Client: What is the target, and where does the binder sit?

Consultant: It is DNA primase, or possibly one domain of it. The site spans a short helix near the C-terminus, the loops on either side, and a loop nearer the N-terminus.

Client: Here is the target: MDATQFDLFVAEALTTERETDTVLGPDELYGLYTSWCLIHKAQPDAAGALFVALRERGIDPENCEMAMTGPAAADYILASAPSLI

And the starting 92-residue minibinder: GIDDKIKLVEKAINSEPSRKEVKDVLKEVIEFLEKLKKTNPKLRKNIEKLIKWIKKQLKLIKSLKKNESMSKYLYKTQLEALKIQLEELKNN

Here is the predicted structure of the unmutated complex.
């Protein structure tokens, strides 16, 4: 179910335990979400659907006071690296 | 040159690097890339993309807790990605 997908994404890929007050923006959140979906072999919803779901859970995609974590964060680090070919 | 920076990154990967060690390696690679950009106009755009990505990794490190195993795993992942990027740059 879409609601369960977003709950698992937040639980597995985001953490409030962070060293500084840096924030995640919408591009980082959607990139992280697409990495999480890839790992779970799920098709990602559009960014707007993710952001609505995050707001319903009290997370502001323009000022997300959380850090990325978990296997999705590792995939995001690799996937966000530029193509230099 | 690039080979020396690849070796620097490899040594860090194999040493269970601290947050400080990763930050220092990333900054050293940025400094090298800024110099390389000045003398290699053919590579300039690719170098700029890589510097931008490395700066984003520095910002990510600031958010991570220093002493957790997940943070150490992510540091290693950052360095592994950087090594791949430097190898790609070398082959162009």

Consultant: The binder's third and fourth helices lie across the site, from the target's E17 and E19, past M68 and I77, to L84. Every structure and change in binding here is predicted, not measured.

Client: Would L60E+Q78L strengthen how the binder grips the target?

Consultant: No, predicted binding stays roughly where it was. The binder's L60 rests against the target's M68 and I77, while glutamate leaves them and approaches the like-charged E28. L78 keeps the contact with the target's I77. A new salt bridge from the binder's R19 to the target's E19 may compensate. The start remains the working design.

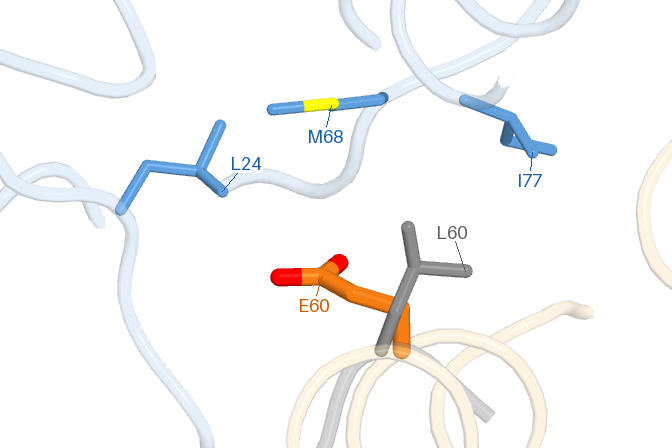
L60E near the target's L24, M68 and I77, with the old side chain gray, the new one orange and target residues blue. Each close-up shows one of several predicted models, with close polar atoms joined by dashes; a bond that most other predictions lack is treated as absent in the text.

Client: Tell me if Q85Y+E88F compromises binding.

Consultant: Yes, predicted binding is badly compromised. The original side chains lie against the target's A81, P82 and L84, but the variant cannot be placed reliably. Two aromatic rings may be too bulky here.

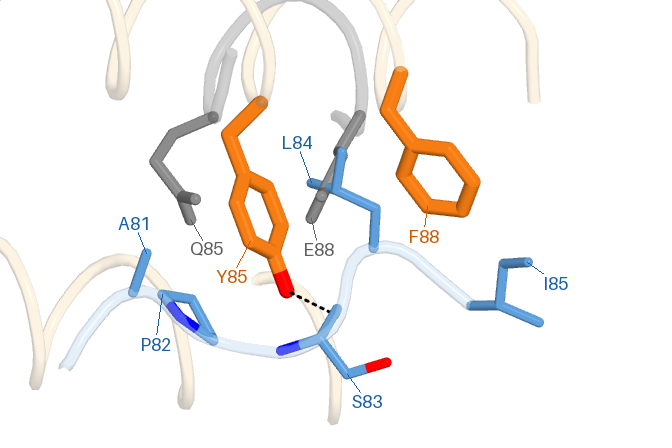
Q85Y+E88F with the target's A81, P82 and L84.

Client: Should L60Y+S63K+Q78L+E88L be considered a gain-of-binding variant?

Consultant: No, it is expected to lose heavily. Y60 adds a hydrogen bond to the target's M68 backbone, but K63 trades a backbone hydrogen bond with the target's E19 for contact with T20 and T22. The new leucines only graze the target's I77 and L84, so looser contact may contribute.

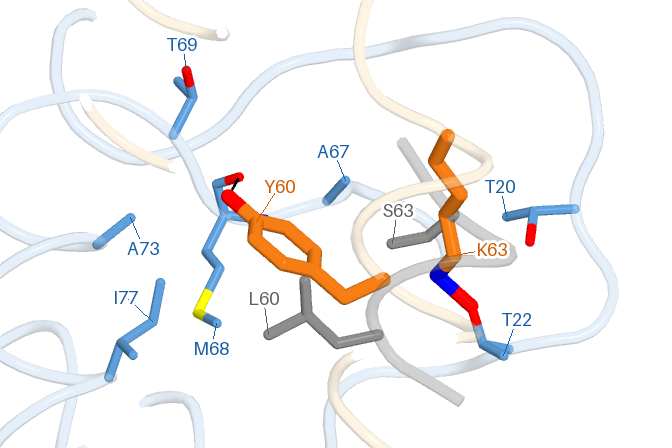
S63K and L60Y with the target's T20, T22, M68 and I77.

Client: Would L50F+L64V+K66R+E88R strengthen the grip?

Consultant: No, the modelled grip is much weaker. F50 reaches the target's L84 and R66 forms a salt bridge with its E19, while V64 stays peripheral. However, R88 pulls back from the target's L84, and the binder's S63 loses its backbone hydrogen bond. Those losses may outweigh the gains.

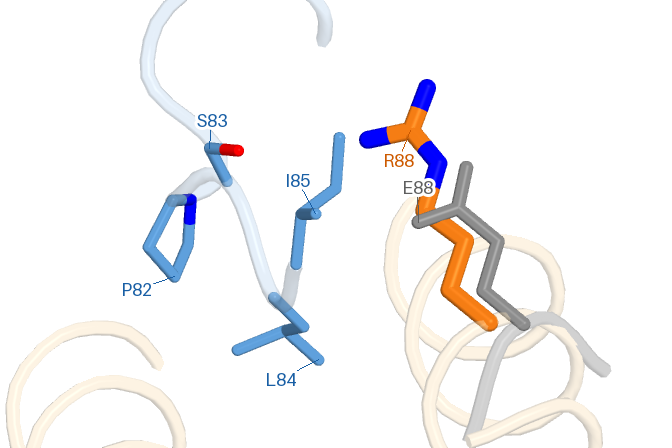
E88R with the target's P82, S83, L84 and I85.

Client: Tell me if W53M+K65Q+K66Q+Y73A compromises binding.

Consultant: Yes, severely, with no dependable arrangement predicted. The binder's W53 hydrogen-bonds to the target's S80 and covers A81 and P82, a combination methionine cannot supply. The variant also removes K65's salt bridge to the target's E17 and the ring touching its A74, so the cause is not isolated.

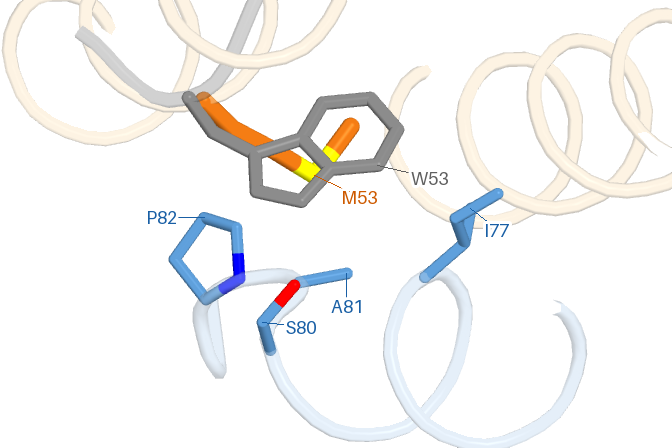
W53M, laid onto the earlier design's pose, with the target's I77, S80, A81 and P82.

Client: Should L60I+L64Y+Y73I+E88D be considered a gain-of-binding variant?

Consultant: No, it loses predicted binding. Y64 gains a hydrogen bond to the target's M68 backbone, but I60 loses the target's I77, I73 leaves A74, and D88 scarcely reaches L84. These side chains probably cover the nonpolar surface less well.

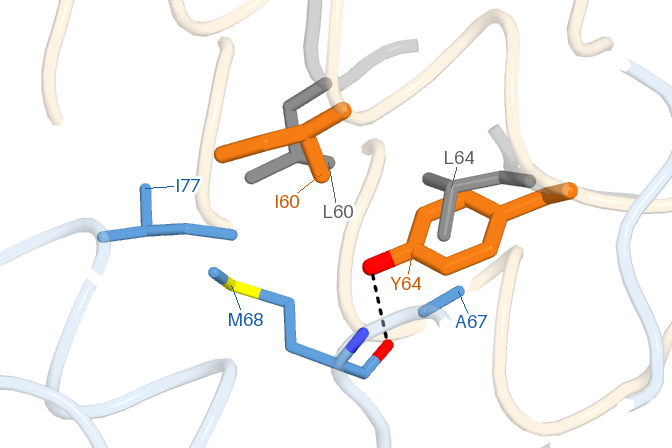
L64Y and L60I with the target's A67, M68 and I77.

Client: Would Q85S+E88Q strengthen the grip?

Consultant: Yes, it strengthens predicted binding and becomes the working design. The binder's E88 simply rests against the target's L84, whereas Q88 also hydrogen-bonds to that residue's backbone and touches I85. Glutamine keeps glutamate's reach and can donate a hydrogen bond, which may explain the gain. The smaller S85 eases away from the target's A81 and P82, and its share is unclear.

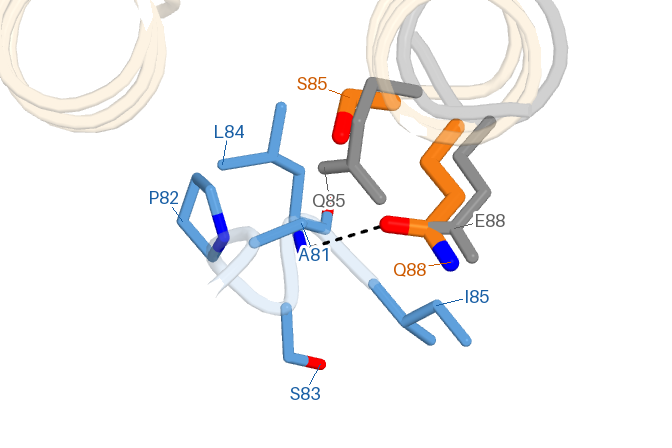
E88Q+Q85S with the target's A81, P82, L84 and I85.

Client: Tell me if L50F+L60F+L64E+Q78M compromises binding.

Consultant: Yes, the predicted loss is large. F50 adds contact with the target's P82, F60 swaps its I77 for R18, M78 stays against I77, and E64 makes no lasting contact. The binder's S63 loses its backbone hydrogen bond and Q88 stops nestling against the target's L84, suggesting disturbance at both ends.

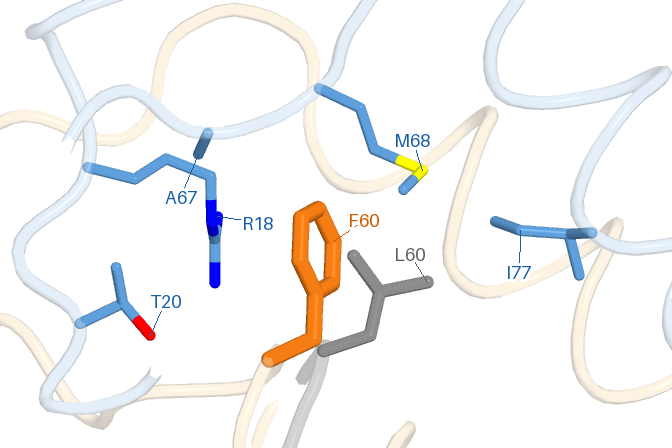
L60F with the target's R18, M68 and I77.

Client: Should L60F+K66N+Q78M+Q88Y be considered a gain-of-binding variant?

Consultant: No, computed binding falls sharply. F60 and M78 keep their predecessors' contacts, and N66 remains marginal. Y88, however, moves from the target's L84 and I85 to S83, and both it and the binder's N46 lose their hydrogen bonds to the target's L84. That end is the likeliest trouble.

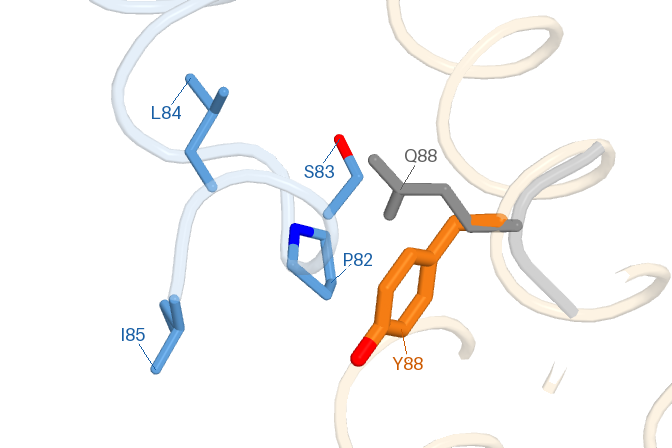
Q88Y with the target's S83, L84 and I85.

Client: Would N46I+S63L+K66R+Q78M strengthen the grip?

Consultant: No, the predicted grip weakens greatly. I46 touches the target's L84, but its side chain cannot hydrogen-bond as asparagine does. L63 shifts its backbone bond from the target's E19 to M68 and lies against T22, V23 and L24. R66 meets the target's E19 and M78 retains I77, apparently without offsetting those changes.

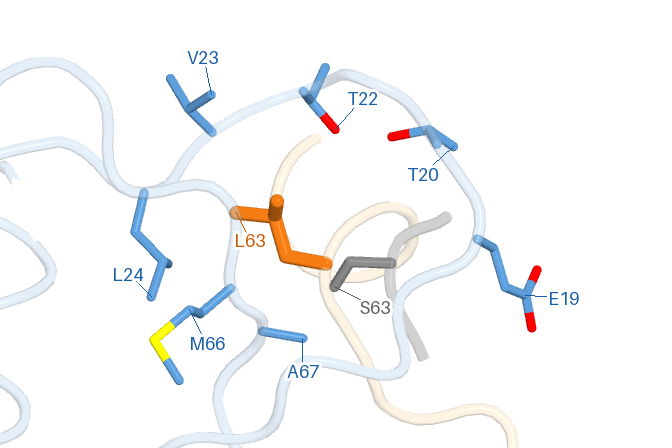
S63L with the target's E19, T22, V23 and L24.

Client: Tell me if K62S+K66L+M70F+S85L compromises binding.

Consultant: Yes, predicted binding suffers. F70 extends from the target's G70 to P71, and L85 settles against its A81, P82 and L84, while S62 and L66 touch little. The binder's W53 loses some contact with the target's S80, and its A81 leaves the target's L78. The contacts don't clearly explain the decline.

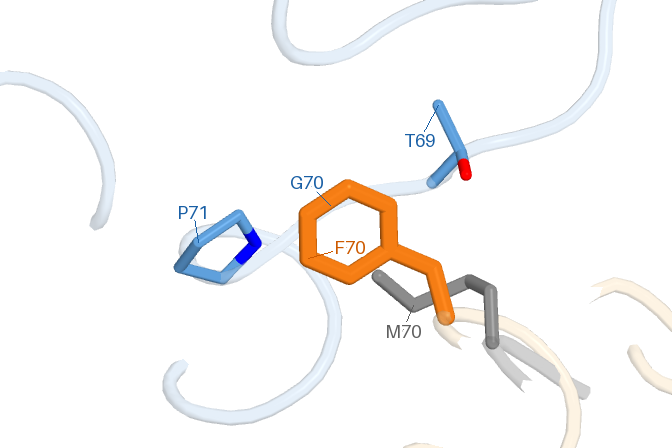
M70F with the target's T69, G70 and P71.

Client: Should N46L+T77D be considered a gain-of-binding variant?

Consultant: No, the predicted loss is large, and the binder shifts position. Its T77 sits among the target's A74, I77 and L78, but D77 keeps only L78, plausibly because a charge suits that nonpolar patch poorly. L46 gives up the hydrogen bond to the target's L84, and the binder's W53 loses its bond to S80.

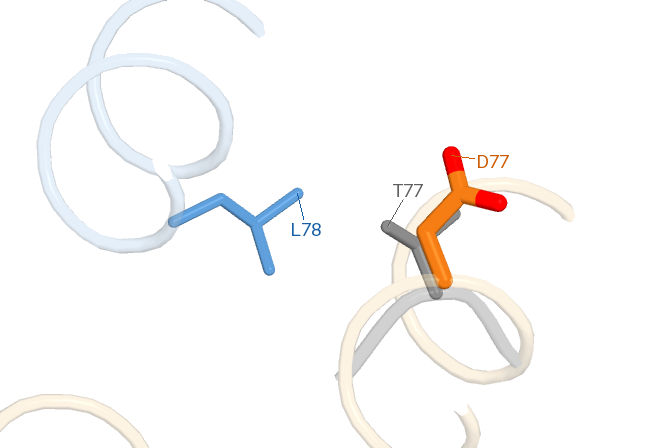
T77D with the target's L78, the old binder laid onto the new pose.

Client: Would N46K+K62N+K66P+T77V strengthen the grip?

Consultant: Yes, modelled binding strengthens, and this becomes the working design. V77 keeps threonine's shape and its contacts with the target's A74, I77 and L78, but replaces a hydroxyl with a methyl, which should suit them. K46 preserves the hydrogen bond to the target's L84, P66 comes against its E19, and N62 stays peripheral. No single replacement can take the credit.

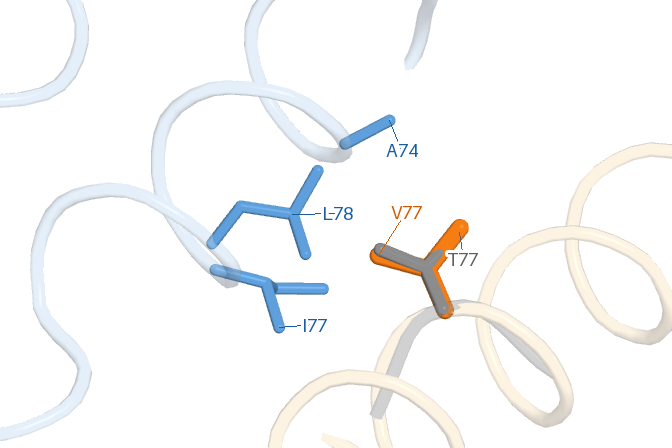
T77V with the target's A74, I77 and L78.

Client: Tell me if L60F+S63T compromises binding.

Consultant: It doesn't; predicted binding strengthens, making this the working design. T63 keeps the backbone bond to the target's E19 and adds contact with T22 and A67, plausibly through its extra methyl. The binder's N62 now hydrogen-bonds to the target's T20. F60 covers the target's M68 and I77 as leucine does. It also appears in losing variants, so its value may depend on its company.

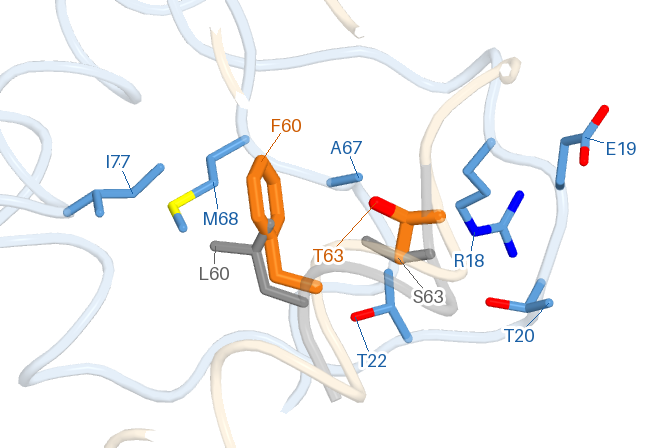
S63T+L60F with the target's E19, T22, A67, M68 and I77.

Client: Should K46Q+N62T+T63D+Q88M be considered a gain-of-binding variant?

Consultant: No, expected binding drops steeply. Q46 leaves the target's L84, and M88 touches it without a hydrogen bond. D63 keeps its backbone bond but abandons the target's T22 and A67 to sit against the like-charged E19. T62's added contacts with the target's R18, T20 and T22 seem insufficient to compensate.

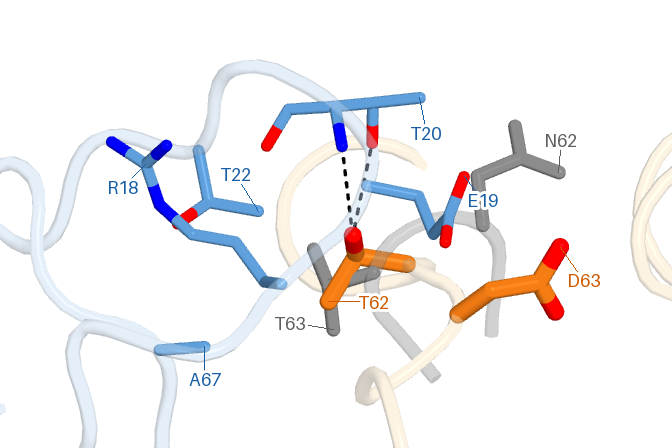
T63D and N62T with the target's R18, E19, T20, T22 and A67.

Client: Would V77Y+A81F strengthen the grip?

Consultant: No, the predicted grip is far weaker, and the binder moves. Y77 hydrogen-bonds to the target's L78 backbone but loses its A74 and I77. F81 goes from the target's L78 to its A81 and P82. The rings probably need more room than this closely fitting stretch allows.

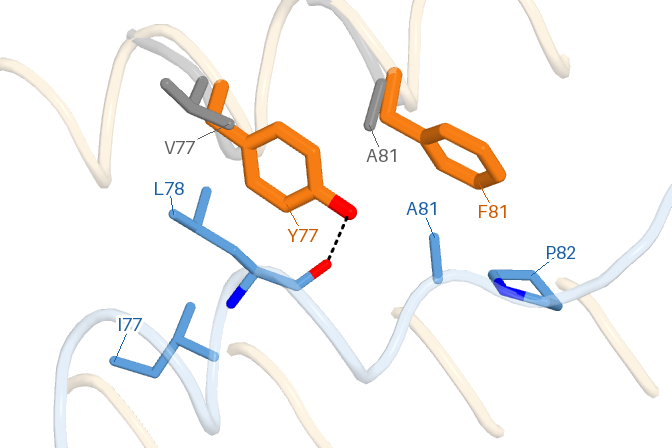
V77Y+A81F with the target's I77, L78, A81 and P82, the old binder laid onto the new pose.

Client: Tell me if W53L+N92V compromises binding.

Consultant: Yes, predicted binding falls drastically, and the placement becomes uncertain. Leucine lacks tryptophan's broad ring and the NH that can bond to the target's S80. The binder's N92 also hydrogen-bonds to the target's L84 backbone, so either replacement could matter.

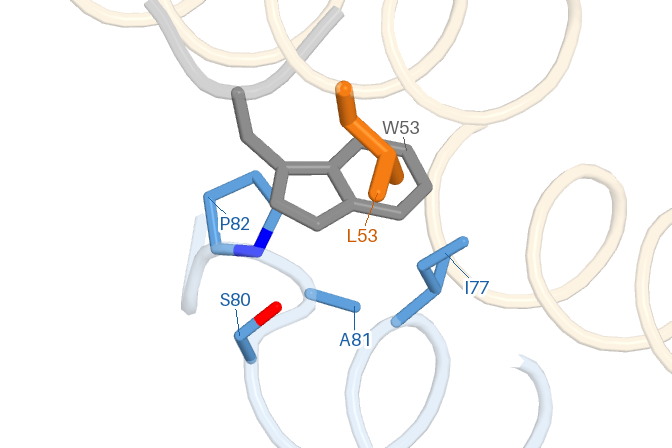
W53L with the target's I77, S80, A81 and P82.

Client: Should K46V+K49Y+L50V+W53M be considered a gain-of-binding variant?

Consultant: No, it loses heavily in the predictions, with no trustworthy arrangement. It replaces side chains holding the target's S80, A81, P82 and L84. Every variant lacking the binder's W53 fares this way, suggesting an anchor, though that residue never changes alone.

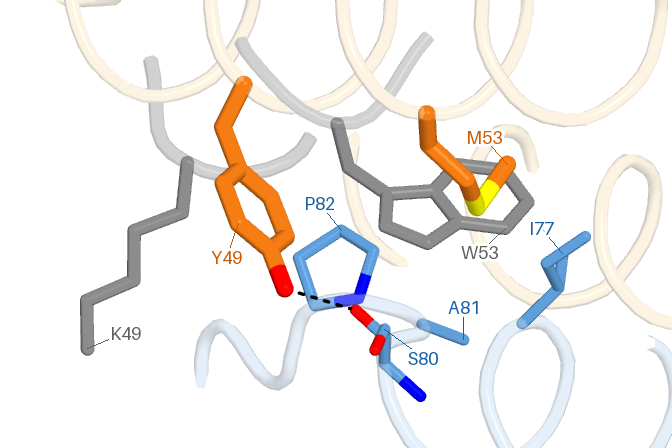
W53M and K49Y with the target's I77, S80, A81 and P82.

Client: Which design is best overall?

Consultant: The one carrying N46K+L60F+K62N+S63T+K66P+T77V+Q85S+E88Q. Its interface is modelled with confidence, and it is predicted to bind far better than the start: GIDDKIKLVEKAINSEPSRKEVKDVLKEVIEFLEKLKKTNPKLRKKIEKLIKWIKKQLKFINTLKPNESMSKYLYKVQLEALKISLEQLKNN

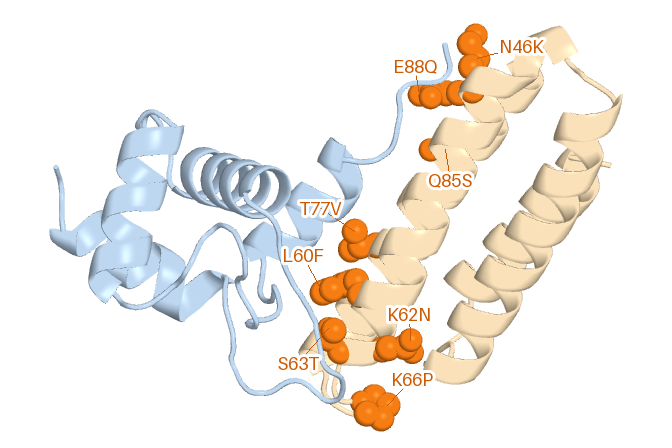
The whole final complex, target pale blue and binder pale orange, with side chains that differ from the start as orange spheres.

Client: What does this target want from a binder?

Consultant: The predictions favor a nonpolar center with hydrogen bonds at both ends. In the center, that means binder W53 over the target's S80, A81 and P82, a compact V77 against its A74, I77 and L78, and phenylalanine or leucine at binder position 60 against its M68 and I77.

At one end, they favor hydrogen-bond donors that reach the target's L84 backbone: lysine or asparagine at binder position 46, with Q88 and N92. At the other, they favor a small threonine or serine at binder position 63, its backbone bonded to the target's E19, with binder R19 and K65 pairing with the target's E19 and E17.

Although the replacements come in groups, the predictions argue against replacing W53, putting charge or bulk at binder positions 63 and 77, placing large side chains at 81 or 85, and using purely nonpolar ones at 46 or 88.